The target is a CoA-binding domain-containing protein from the yeast Brettanomyces, possibly a single domain of it, and the binder is an antibody Fv.

Target sequence: MSAIKQFFSDKTHYFVVGASTQPEKYGNKVLKWYIDHELPVTPVNPNAETKIYGLPVLESLAEALKRHFDKDHPKISVSFVTPPKVSLREIQMVADISALTEIQSLWFQPGSCDDDVINFCECFGFSKEKGNLIDGECILVEGEEGLMK

Starting Fv: VH: EVQLQESGPSLVKPSQTLSLTCSVTGDPVRFLQWSWIRKFPGNKLEYMGYIRRNGKKFYHPSLKSRISITRDTSKNQYYLQLNSVTTEDTATYYCARGFLDYWGQGTSVTVSS VL: DIVLTQSPATLSVTPGDSVSLSCRASQSVGQAFHWYQQKSHESPRLLIKYANILTSGIPSRFSGSGSGTDFTLSINSVETEDFGMYFCQQFKVHPFTFGGGTKLEIK

Predicted structure:
């Protein structure tokens, strides 16, 4: 449980990689979950429209972090709702600009992570054992419990 | 459209301090990681060190007593200072972004009496 | 320090040949590993990221493979602009280190 609580620490900005305009897709449902809980969130999708739920959509996590770097330096937690190869590519783009250390926690929704993703993240200090990498859990089920206290 | 450009002296005398500037356009120096690398005669590359966004630095252990990497975010520049140079510090010096996806053109520095 | 050993030191080829360059790390670096090309009078250029990811703008005749300790850079059908130095680099453990380089030259 401490991993989920770490994900939701105070003064955190959230990113949804794989955000979608289509209400039936988990990328939409996860983004809406953040909005409904009044959490600051930015949708990320290279192929999306310019806005989802009125929020500007950024083309990559790396670009989103570069732009957010210009703000009050909030803590950063990221939800992935993408196939594992897409998740890996997005993380590698963040590594390219040396920004992985700016992320406090990574949450992979079911189906968004595989051994290649985990192994790459471990090279950069993210693991289940450290409590900064979550897989196998769904934010729509477990997220409210993480917000308690 | 990230560009890096080294500037500084091409000749430095032994025991003096080598000071180099990297001027950056296209990205803010404040928000990313910036490195210094040098290439010795004979094609040997050395990762000298870097400065992170939060100001934390890493220096190669063999240089730790005489190297300093600093930045001036208002000028969008970062700097290398290498004290007490010897002829063994003769090299081409490069500045580079992050994990070295953009490099400056390099500046040749000779340490000689 | 992690030592990266590149072999061969020099590789003489005719344009059109296919070649492989080797880099061996003294301990595992996972995928925290890059390949660079440096042509005469130019700065190094990032060629392959994370052992096997081609950098944008690099021709598809270049590829990388391996993880852990054994890494290979492959060039399928060498072109005249490919001659120069090739360096491997690890960024898993400080100090970050480079290999000694392989010179690719015309036979």
């Amino acid at each position: 449980m401490s991993a989920i609580k770490q994900f939701f620490s105070d003064k955190t900005h959230y990113f949804v990689v794989g955000a979608s305009t289509q209400p039936e897709k988990y990328g939409n449902k996860v983004l809406k979950w953040y909005i409904d809980h009044e959490l600051p969130v930015t949708p990320v999708n290279p192929n999306a429209e310019t806005k989802i739920y009125g929020l500007p959509v950024l083309e990559s996590l790396a670009e989103a972090l570069k732009r957010h770097f210009d703000k009050d330096h909030p803590k950063i937690s990221v939800s992935f709702v993408t196939p594992p190869k897409v998740s890996l590519r997005e993380i590698q783009m963040v590594a390219d600009i040396s920004a992985l250390t700016e992320i406090q926690s990574l949450w992979f929704q079911p189906g968004s992570c595989d051994d290649d993703v985990i192994n790459f993240c471990e090279c950069f200090g993210f693991s289940k054992e450290k409590g900064n990498l979550i897989d196998g859990e769904c934010i729509l089920v477990e997220g409210e419990e993480g917000l308690m206290k | 459209e990230v560009q890096l450009q080294e500037s500084g002296p091409s000749l430095v005398k032994p025991s003096q301090t080598l000071s180099l500037t990297c001027s950056v356009t296209g990205d803010p120096v404040r928000f990313l990681q910036w490195s210094w690398i040098r290439k010795f005669p004979g094609n040997k590359l050395e990762y000298m060190g870097y400065i992170r966004r939060n100001g934390k630095k890493f220096y190669h252990p063999s240089l730790k007593s005489r190297i300093s990497i600093t930045r001036d975010t208002s000028k969008n520049q970062y700097y290398l200072q290498l004290n007490s140079v010897t002829t063994e510090d003769t090299a081409t010096y490069y500045c580079a972004r992050g994990f070295l996806d953009y490099w400056g053109q390099g500046t040749s520095v000779t340490v000689s009496s | 320090d992690i030592v990266l050993t590149q072999s061969p030191a020099t590789l003489s080829v005719t344009p059109g040949d296919s070649v492989s360059l080797s880099c061996r790390a003294s301990q595992s670096v996972g995928q925290a590993f890059h390949w660079y090309q440096q042509k005469s009078h130019e700065s190094p250029r990032l060629l392959i990221k994370y052992a096997n990811i081609l950098t944008s703008g690099i021709p598809s005749r270049f590829s990388g493979s391996g993880s852990g300790t054994d890494f290979t850079l492959s060039i399928n059908s060498v072109e005249t602009e490919d001659f120069g130095m090739y360096f491997c680099q690890q960024f898993k453990v400080h100090p970050f280190t480079f290999g000694g380089g392989t010179k690719l030259e015309i036979k």

The site is mostly helical, taking in target K66, F69 and D70, the stretch from Q92 to E102, and a patch from N119 to F124. Numbering is sequential along each chain, not by an antibody scheme, and residues without a heavy-chain or light-chain label are the target's. All structures and binding outcomes here are computer predictions, not measurements. Each variant is built on and compared with the template, the best design so far.

There is reason to expect that heavy-chain G98D with light-chain Y50F weakens binding. In the template, the CDR-L2 tyrosine lies against A95, F120 and F124 and hydrogen-bonds to D96. Phenylalanine lacks its hydroxyl, a plausible cost, but the variant cannot be placed reliably, so the cause is uncertain.

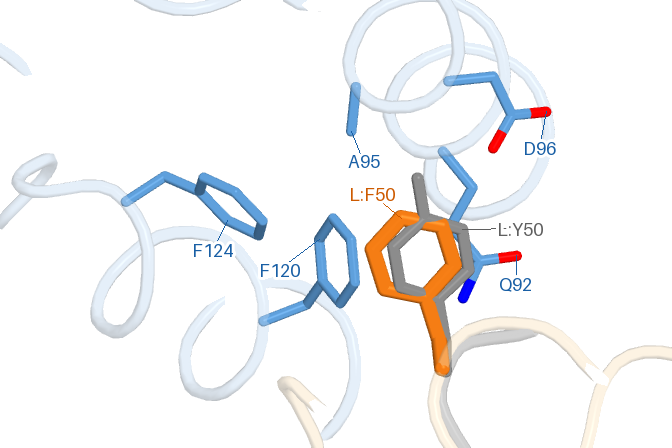
Light-chain Y50F overlaid on the template's pose near A95, D96, F120 and F124, with the old side chain gray, the new one orange and target residues blue. Dashes in these pictures mark polar contacts in a single prediction; only those that persist from model to model count as bonds in the text.

Heavy-chain R52K with light-chain G30M is assessed next, and its predicted binding is far stronger than the template's. The CDR-H2 lysine gives up arginine's hydrogen bond to T101. In CDR-L1, methionine rests on E122 and C123, where glycine only grazed C123, and light-chain K92 gains a hydrogen bond to the C123 backbone. The added packing may explain the gain. Both substitutions enter the template.

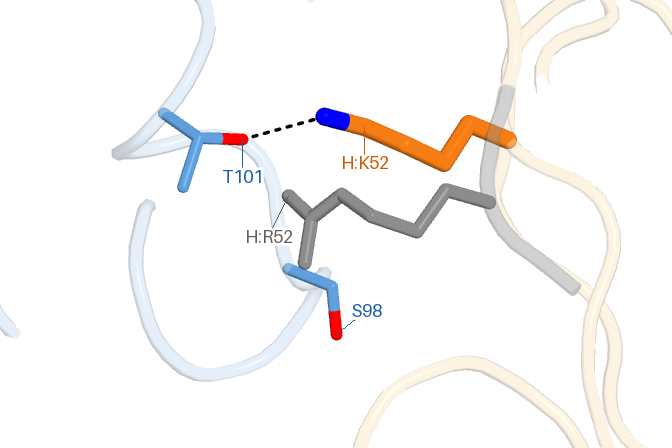
Heavy-chain R52K beside target S98 and T101.

Think of heavy-chain R53I and F99I with light-chain Q31L as neutral for predicted binding. Heavy-chain I53 trades arginine's contacts with L65 and E102 for A99, heavy-chain I99 shifts from S98 to D96, and the leucine meets C123. Heavy-chain K52 and N54 take over E102, so gains may balance losses. The template stays.

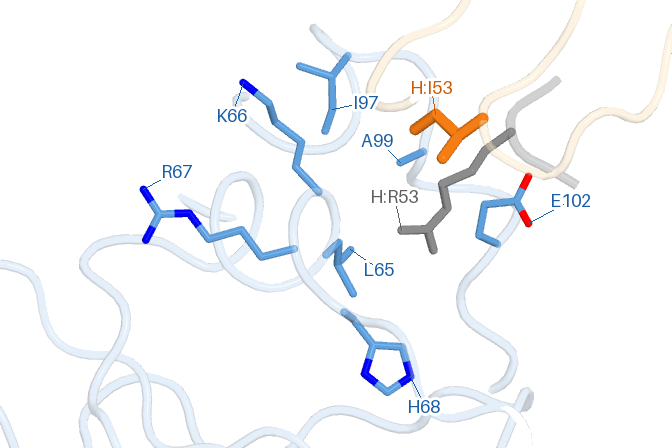
Heavy-chain R53I near target L65, K66, A99 and E102.

Honestly, heavy-chain F99I alone looks like an improvement in predicted binding. This CDR-H3 position gives up its packing and backbone hydrogen bond with S98 and settles against D96. Heavy-chain R30 reaches F69, and heavy-chain R97 no longer sits close to the like-charged K66. A better fit and less repulsion could both contribute. The substitution is kept.

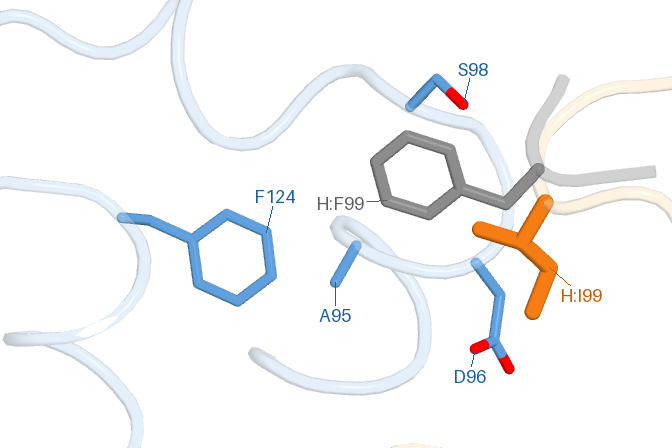
Heavy-chain F99I among target A95, D96, S98 and F124.

Heavy-chain F31R with light-chain Y50R can be expected to make binding far weaker. The template's phenylalanine covers K66 and F69, while its tyrosine contacts A95 and F120 and bonds to D96. Flexible cations may be poor stand-ins for these rings, though there is no dependable pose to inspect.

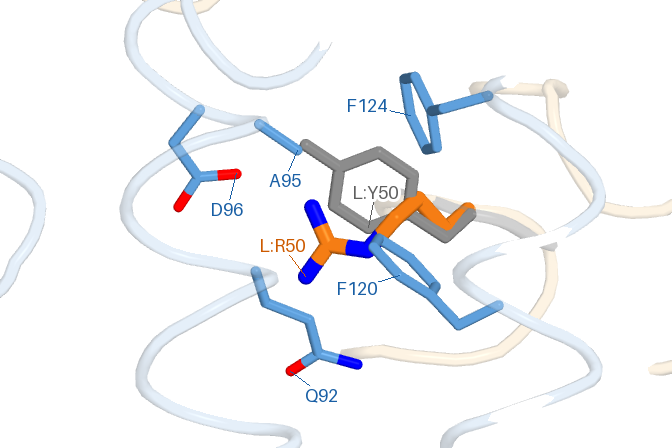
Light-chain Y50R overlaid on the template's pose near target A95, D96 and F120.

For heavy-chain L32N and N54S with light-chain Q31L, modelled binding is stronger than the template's. The CDR-H1 asparagine keeps I97 but leaves K66, the serine has no stable contact, and the light-chain leucine only brushes F120 and C123. Heavy-chain R30 and F31 also lose F69. The contacts do not explain the gain, but all three substitutions carry forward.

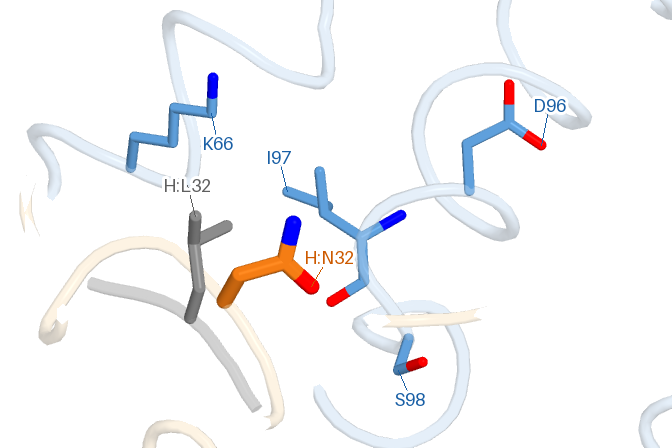
Heavy-chain L32N near target K66 and I97.

Think of heavy-chain F31H and G98D with light-chain I53L as leaving predicted binding about level. Histidine keeps the K66 contact, and the CDR-H3 aspartate adds contact with I97 and a backbone hydrogen bond to S98. Perhaps offsetting this, heavy-chain N32 loses I97, and the leucine loosens from Q92. None is kept.

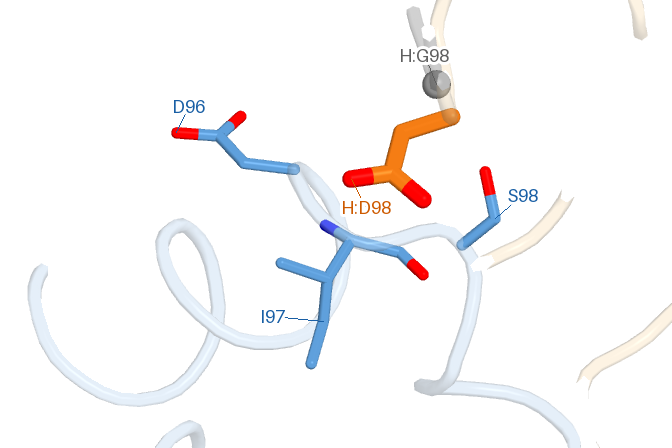
Heavy-chain G98D beside target D96, I97 and S98.

Honestly, heavy-chain I99S with light-chain V29Y and L31T looks like a large step backward in the model. Serine still touches D96 and adds a hydrogen bond to its backbone, but offers much less nonpolar surface. In CDR-L1, tyrosine finds no lasting partner and threonine only skims C123. Light-chain Y50 loses its bond to the A95 backbone and light-chain I53 leaves Q92, losses the new bond apparently cannot repay.

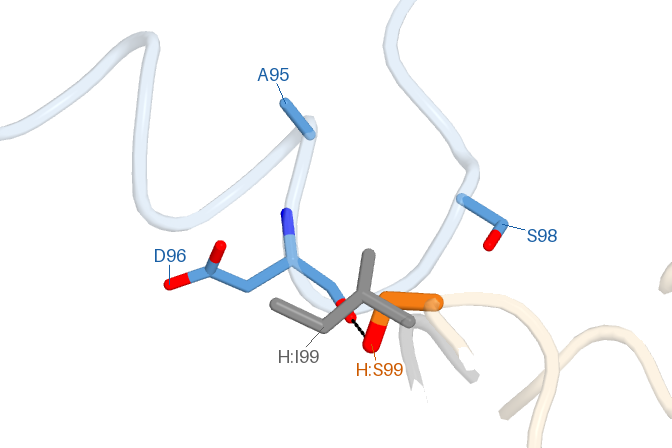
Heavy-chain I99S beside target A95, D96 and S98.

There is reason to expect that heavy-chain F31V and N32I with light-chain V29M make binding much weaker. Valine adds F69, isoleucine adds K66, and heavy-chain D27 forms a salt bridge with K66. However, heavy-chain R97 again approaches K66, methionine loses the faint touch on C123, and light-chain K92 loses its bond there. These costs may matter, but do not clearly account for so large a drop.

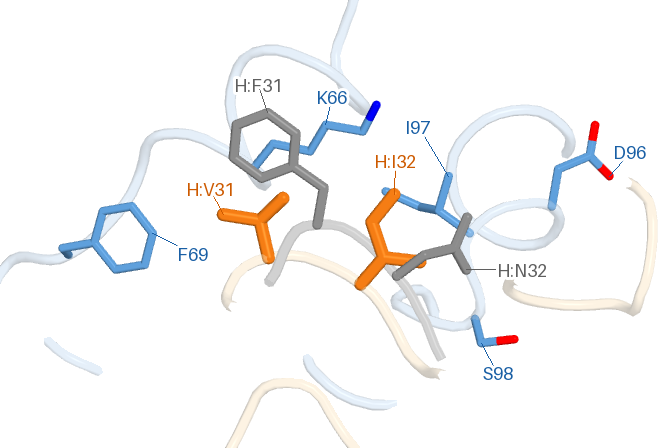
Heavy-chain N32I and F31V near target K66, F69 and I97.

With heavy-chain K52H and G98D plus light-chain L31I, computed binding is on par with the template's. All three positions firm up marginal contacts: histidine bonds to the S98 backbone and meets E102, aspartate meets I97, and isoleucine lies against F120 and C123. Heavy-chain N32 again loses I97, suggesting that the aspartate merely takes over that contact. The template is unchanged.

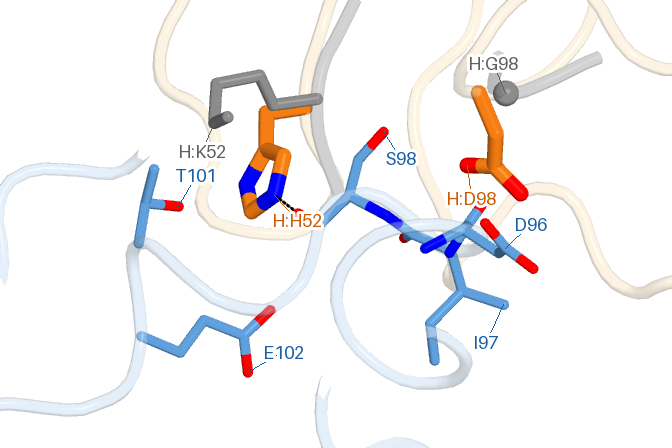
Heavy-chain K52H and G98D near target I97, S98 and E102.

Think of heavy-chain F31D and R53I with light-chain T55Q as a predicted upgrade. Aspartate stays against K66, where its charge should be welcome. Isoleucine gives up arginine's bond to L65 and salt bridge to E102 but spans K66, F69 and E102, while heavy-chain K52 takes over the bridge and heavy-chain S54 reaches F69. The glutamine makes no stable contact, so the heavy-chain pair is the likelier cause. All three join the template.

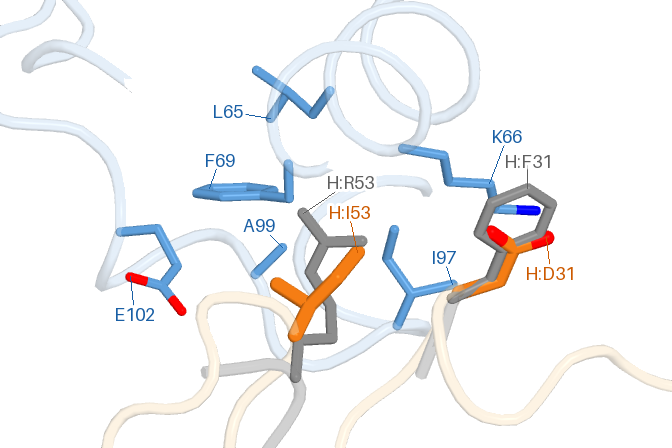
Heavy-chain R53I and F31D near target K66, F69 and E102.

Honestly, heavy-chain I99L with light-chain F91V looks like a step backward for predicted binding. Leucine preserves the D96 contact, but the CDR-L3 valine seems too short to reach F124 as the ring did. The heavy-chain K52 salt bridge, the heavy-chain S54 contact with F69 and the light-chain Y50 bond to the D96 backbone also disappear.

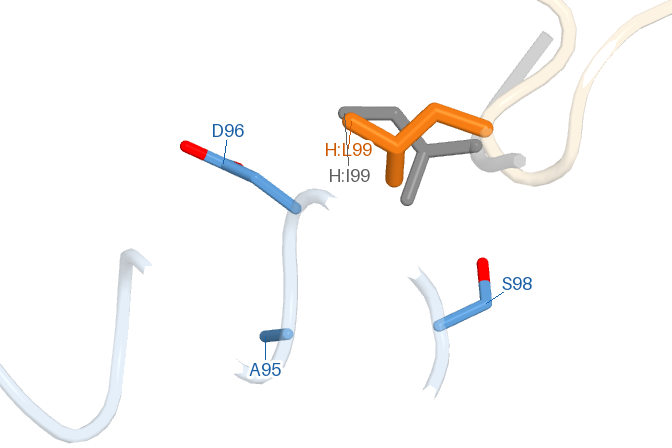
Heavy-chain I99L beside target A95, D96 and S98.

Heavy-chain N32Q, K56R and I99H together are expected to weaken binding greatly. Glutamine retains I97, and arginine gains a salt bridge to E102. Histidine leaves D96 to hydrogen-bond with S98 and the A95 backbone, and heavy-chain I53 loses K66. As with serine, polar bonds may be a poor exchange for isoleucine's fit.

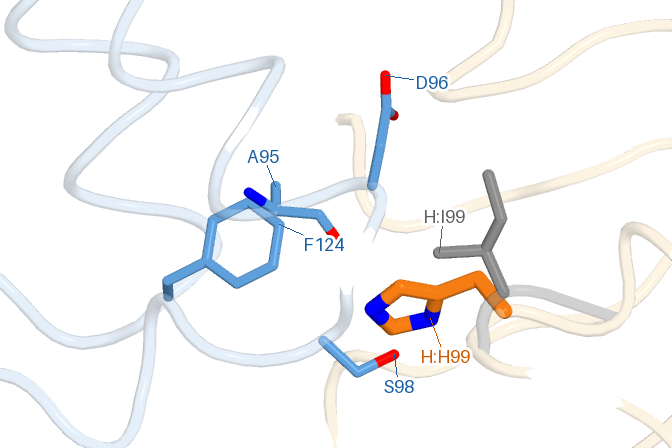
Heavy-chain I99H among target A95, D96, S98 and F124.

For heavy-chain R30T, D31N and K56D, predicted binding roughly matches that of the template, which stays. Threonine drops the salt bridge to D70, asparagine keeps K66, and the new aspartate sits near the like-charged E102. These charges appear to count for little.

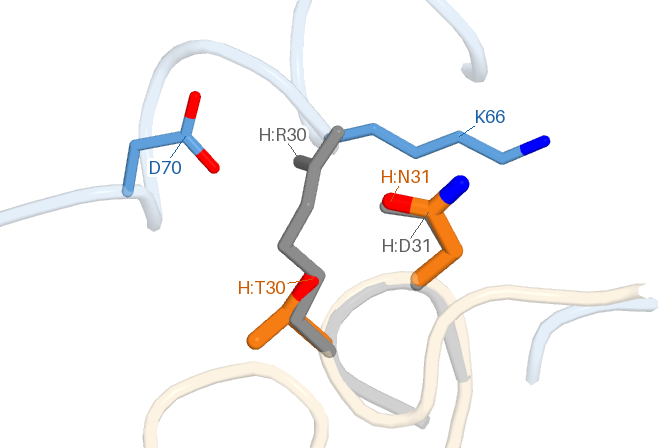
Heavy-chain D31N and R30T near target K66 and D70.

Think of heavy-chain K52R as neutral in the model, so lysine remains. Arginine keeps the T101 hydrogen bond but loses the packing and salt bridge with E102. This reversion suggests that light-chain G30M drove the earlier large gain, although the background has since changed.

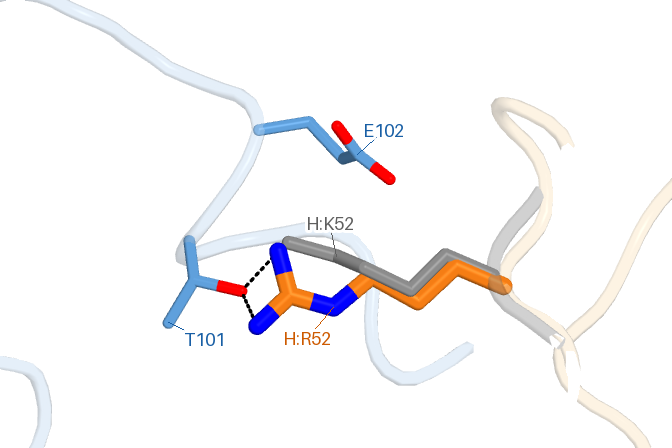
Heavy-chain K52R beside target T101 and E102.

Honestly, heavy-chain Q33W and I53G with light-chain F91V look like a setback for modelled binding. Tryptophan extends glutamine's S98 contact to I97 and the D96 backbone. Glycine, though, abandons K66, F69 and E102, heavy-chain K52 turns from E102 to S98, and valine again misses F124. The lost packing probably outweighs the additions.

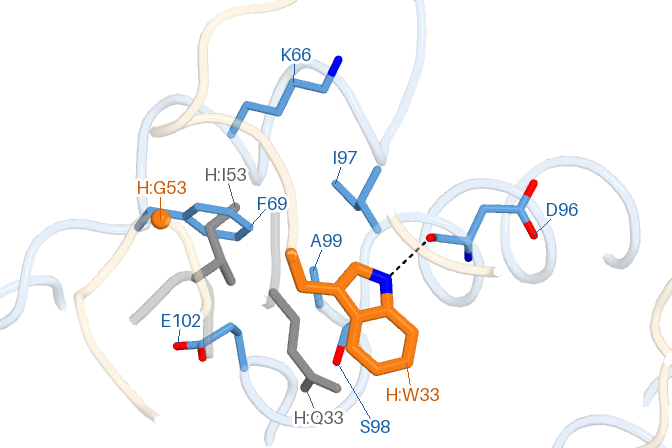
Heavy-chain Q33W and I53G near target K66, F69, I97, S98 and E102.

There is reason to expect that heavy-chain D31Y and Q33R with light-chain Y50D make binding far weaker. The replaced heavy-chain residues touch K66 and S98, and the template's tyrosine links A95 and D96 with F120 and F124. No reliable pose emerges, but aspartate would remove that ring and put a negative charge near D96.

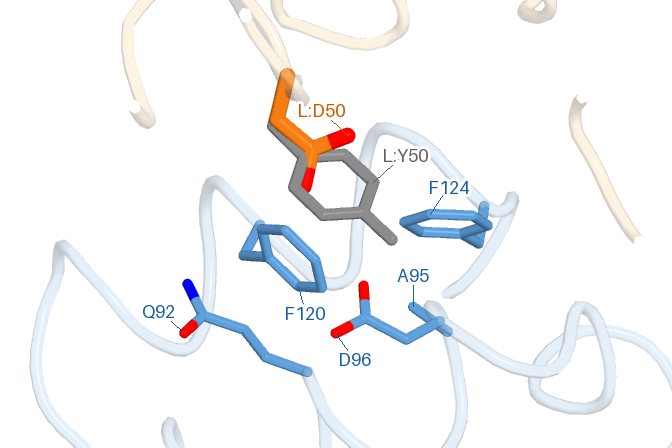
Light-chain Y50D overlaid on the template's pose near target A95, D96, F120 and F124.

The best design carries heavy-chain F31D, L32N, R52K, R53I, N54S and F99I with light-chain G30M, Q31L and T55Q, and is predicted to bind far more strongly than the start, with a confidently modelled interface.

Final Fv: VH: EVQLQESGPSLVKPSQTLSLTCSVTGDPVRDNQWSWIRKFPGNKLEYMGYIKISGKKFYHPSLKSRISITRDTSKNQYYLQLNSVTTEDTATYYCARGILDYWGQGTSVTVSS VL: DIVLTQSPATLSVTPGDSVSLSCRASQSVMLAFHWYQQKSHESPRLLIKYANILQSGIPSRFSGSGSGTDFTLSINSVETEDFGMYFCQQFKVHPFTFGGGTKLEIK

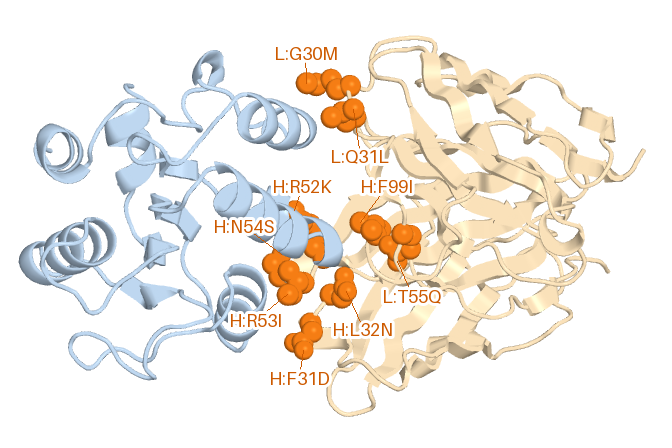
The whole final complex, with the target pale blue, the binder pale orange and side chains that differ from the start as orange spheres.

The predictions favor nonpolar cover for the target's F120 to F124 patch: methionine at light-chain 30, phenylalanine at light-chain 91 and tyrosine at light-chain 50. That tyrosine also hydrogen-bonds to D96, which pairs with light-chain K49. Every variant replacing the tyrosine loses a reliable pose, though none changes it alone.

On the heavy chain, they favor isoleucine at 99 against D96, the only substitution that helps when tested alone. With less certainty, they favor heavy-chain I53 across K66, F69 and E102. Heavy-chain 52 accepts lysine or arginine beside T101, and heavy-chain 31 tolerates several side chains against K66. They argue against polar residues at heavy-chain 99, larger ones at light-chain 29 and smaller ones at light-chain 91, all judged from combined substitutions, and against giving up snug packing for an extra hydrogen bond or salt bridge.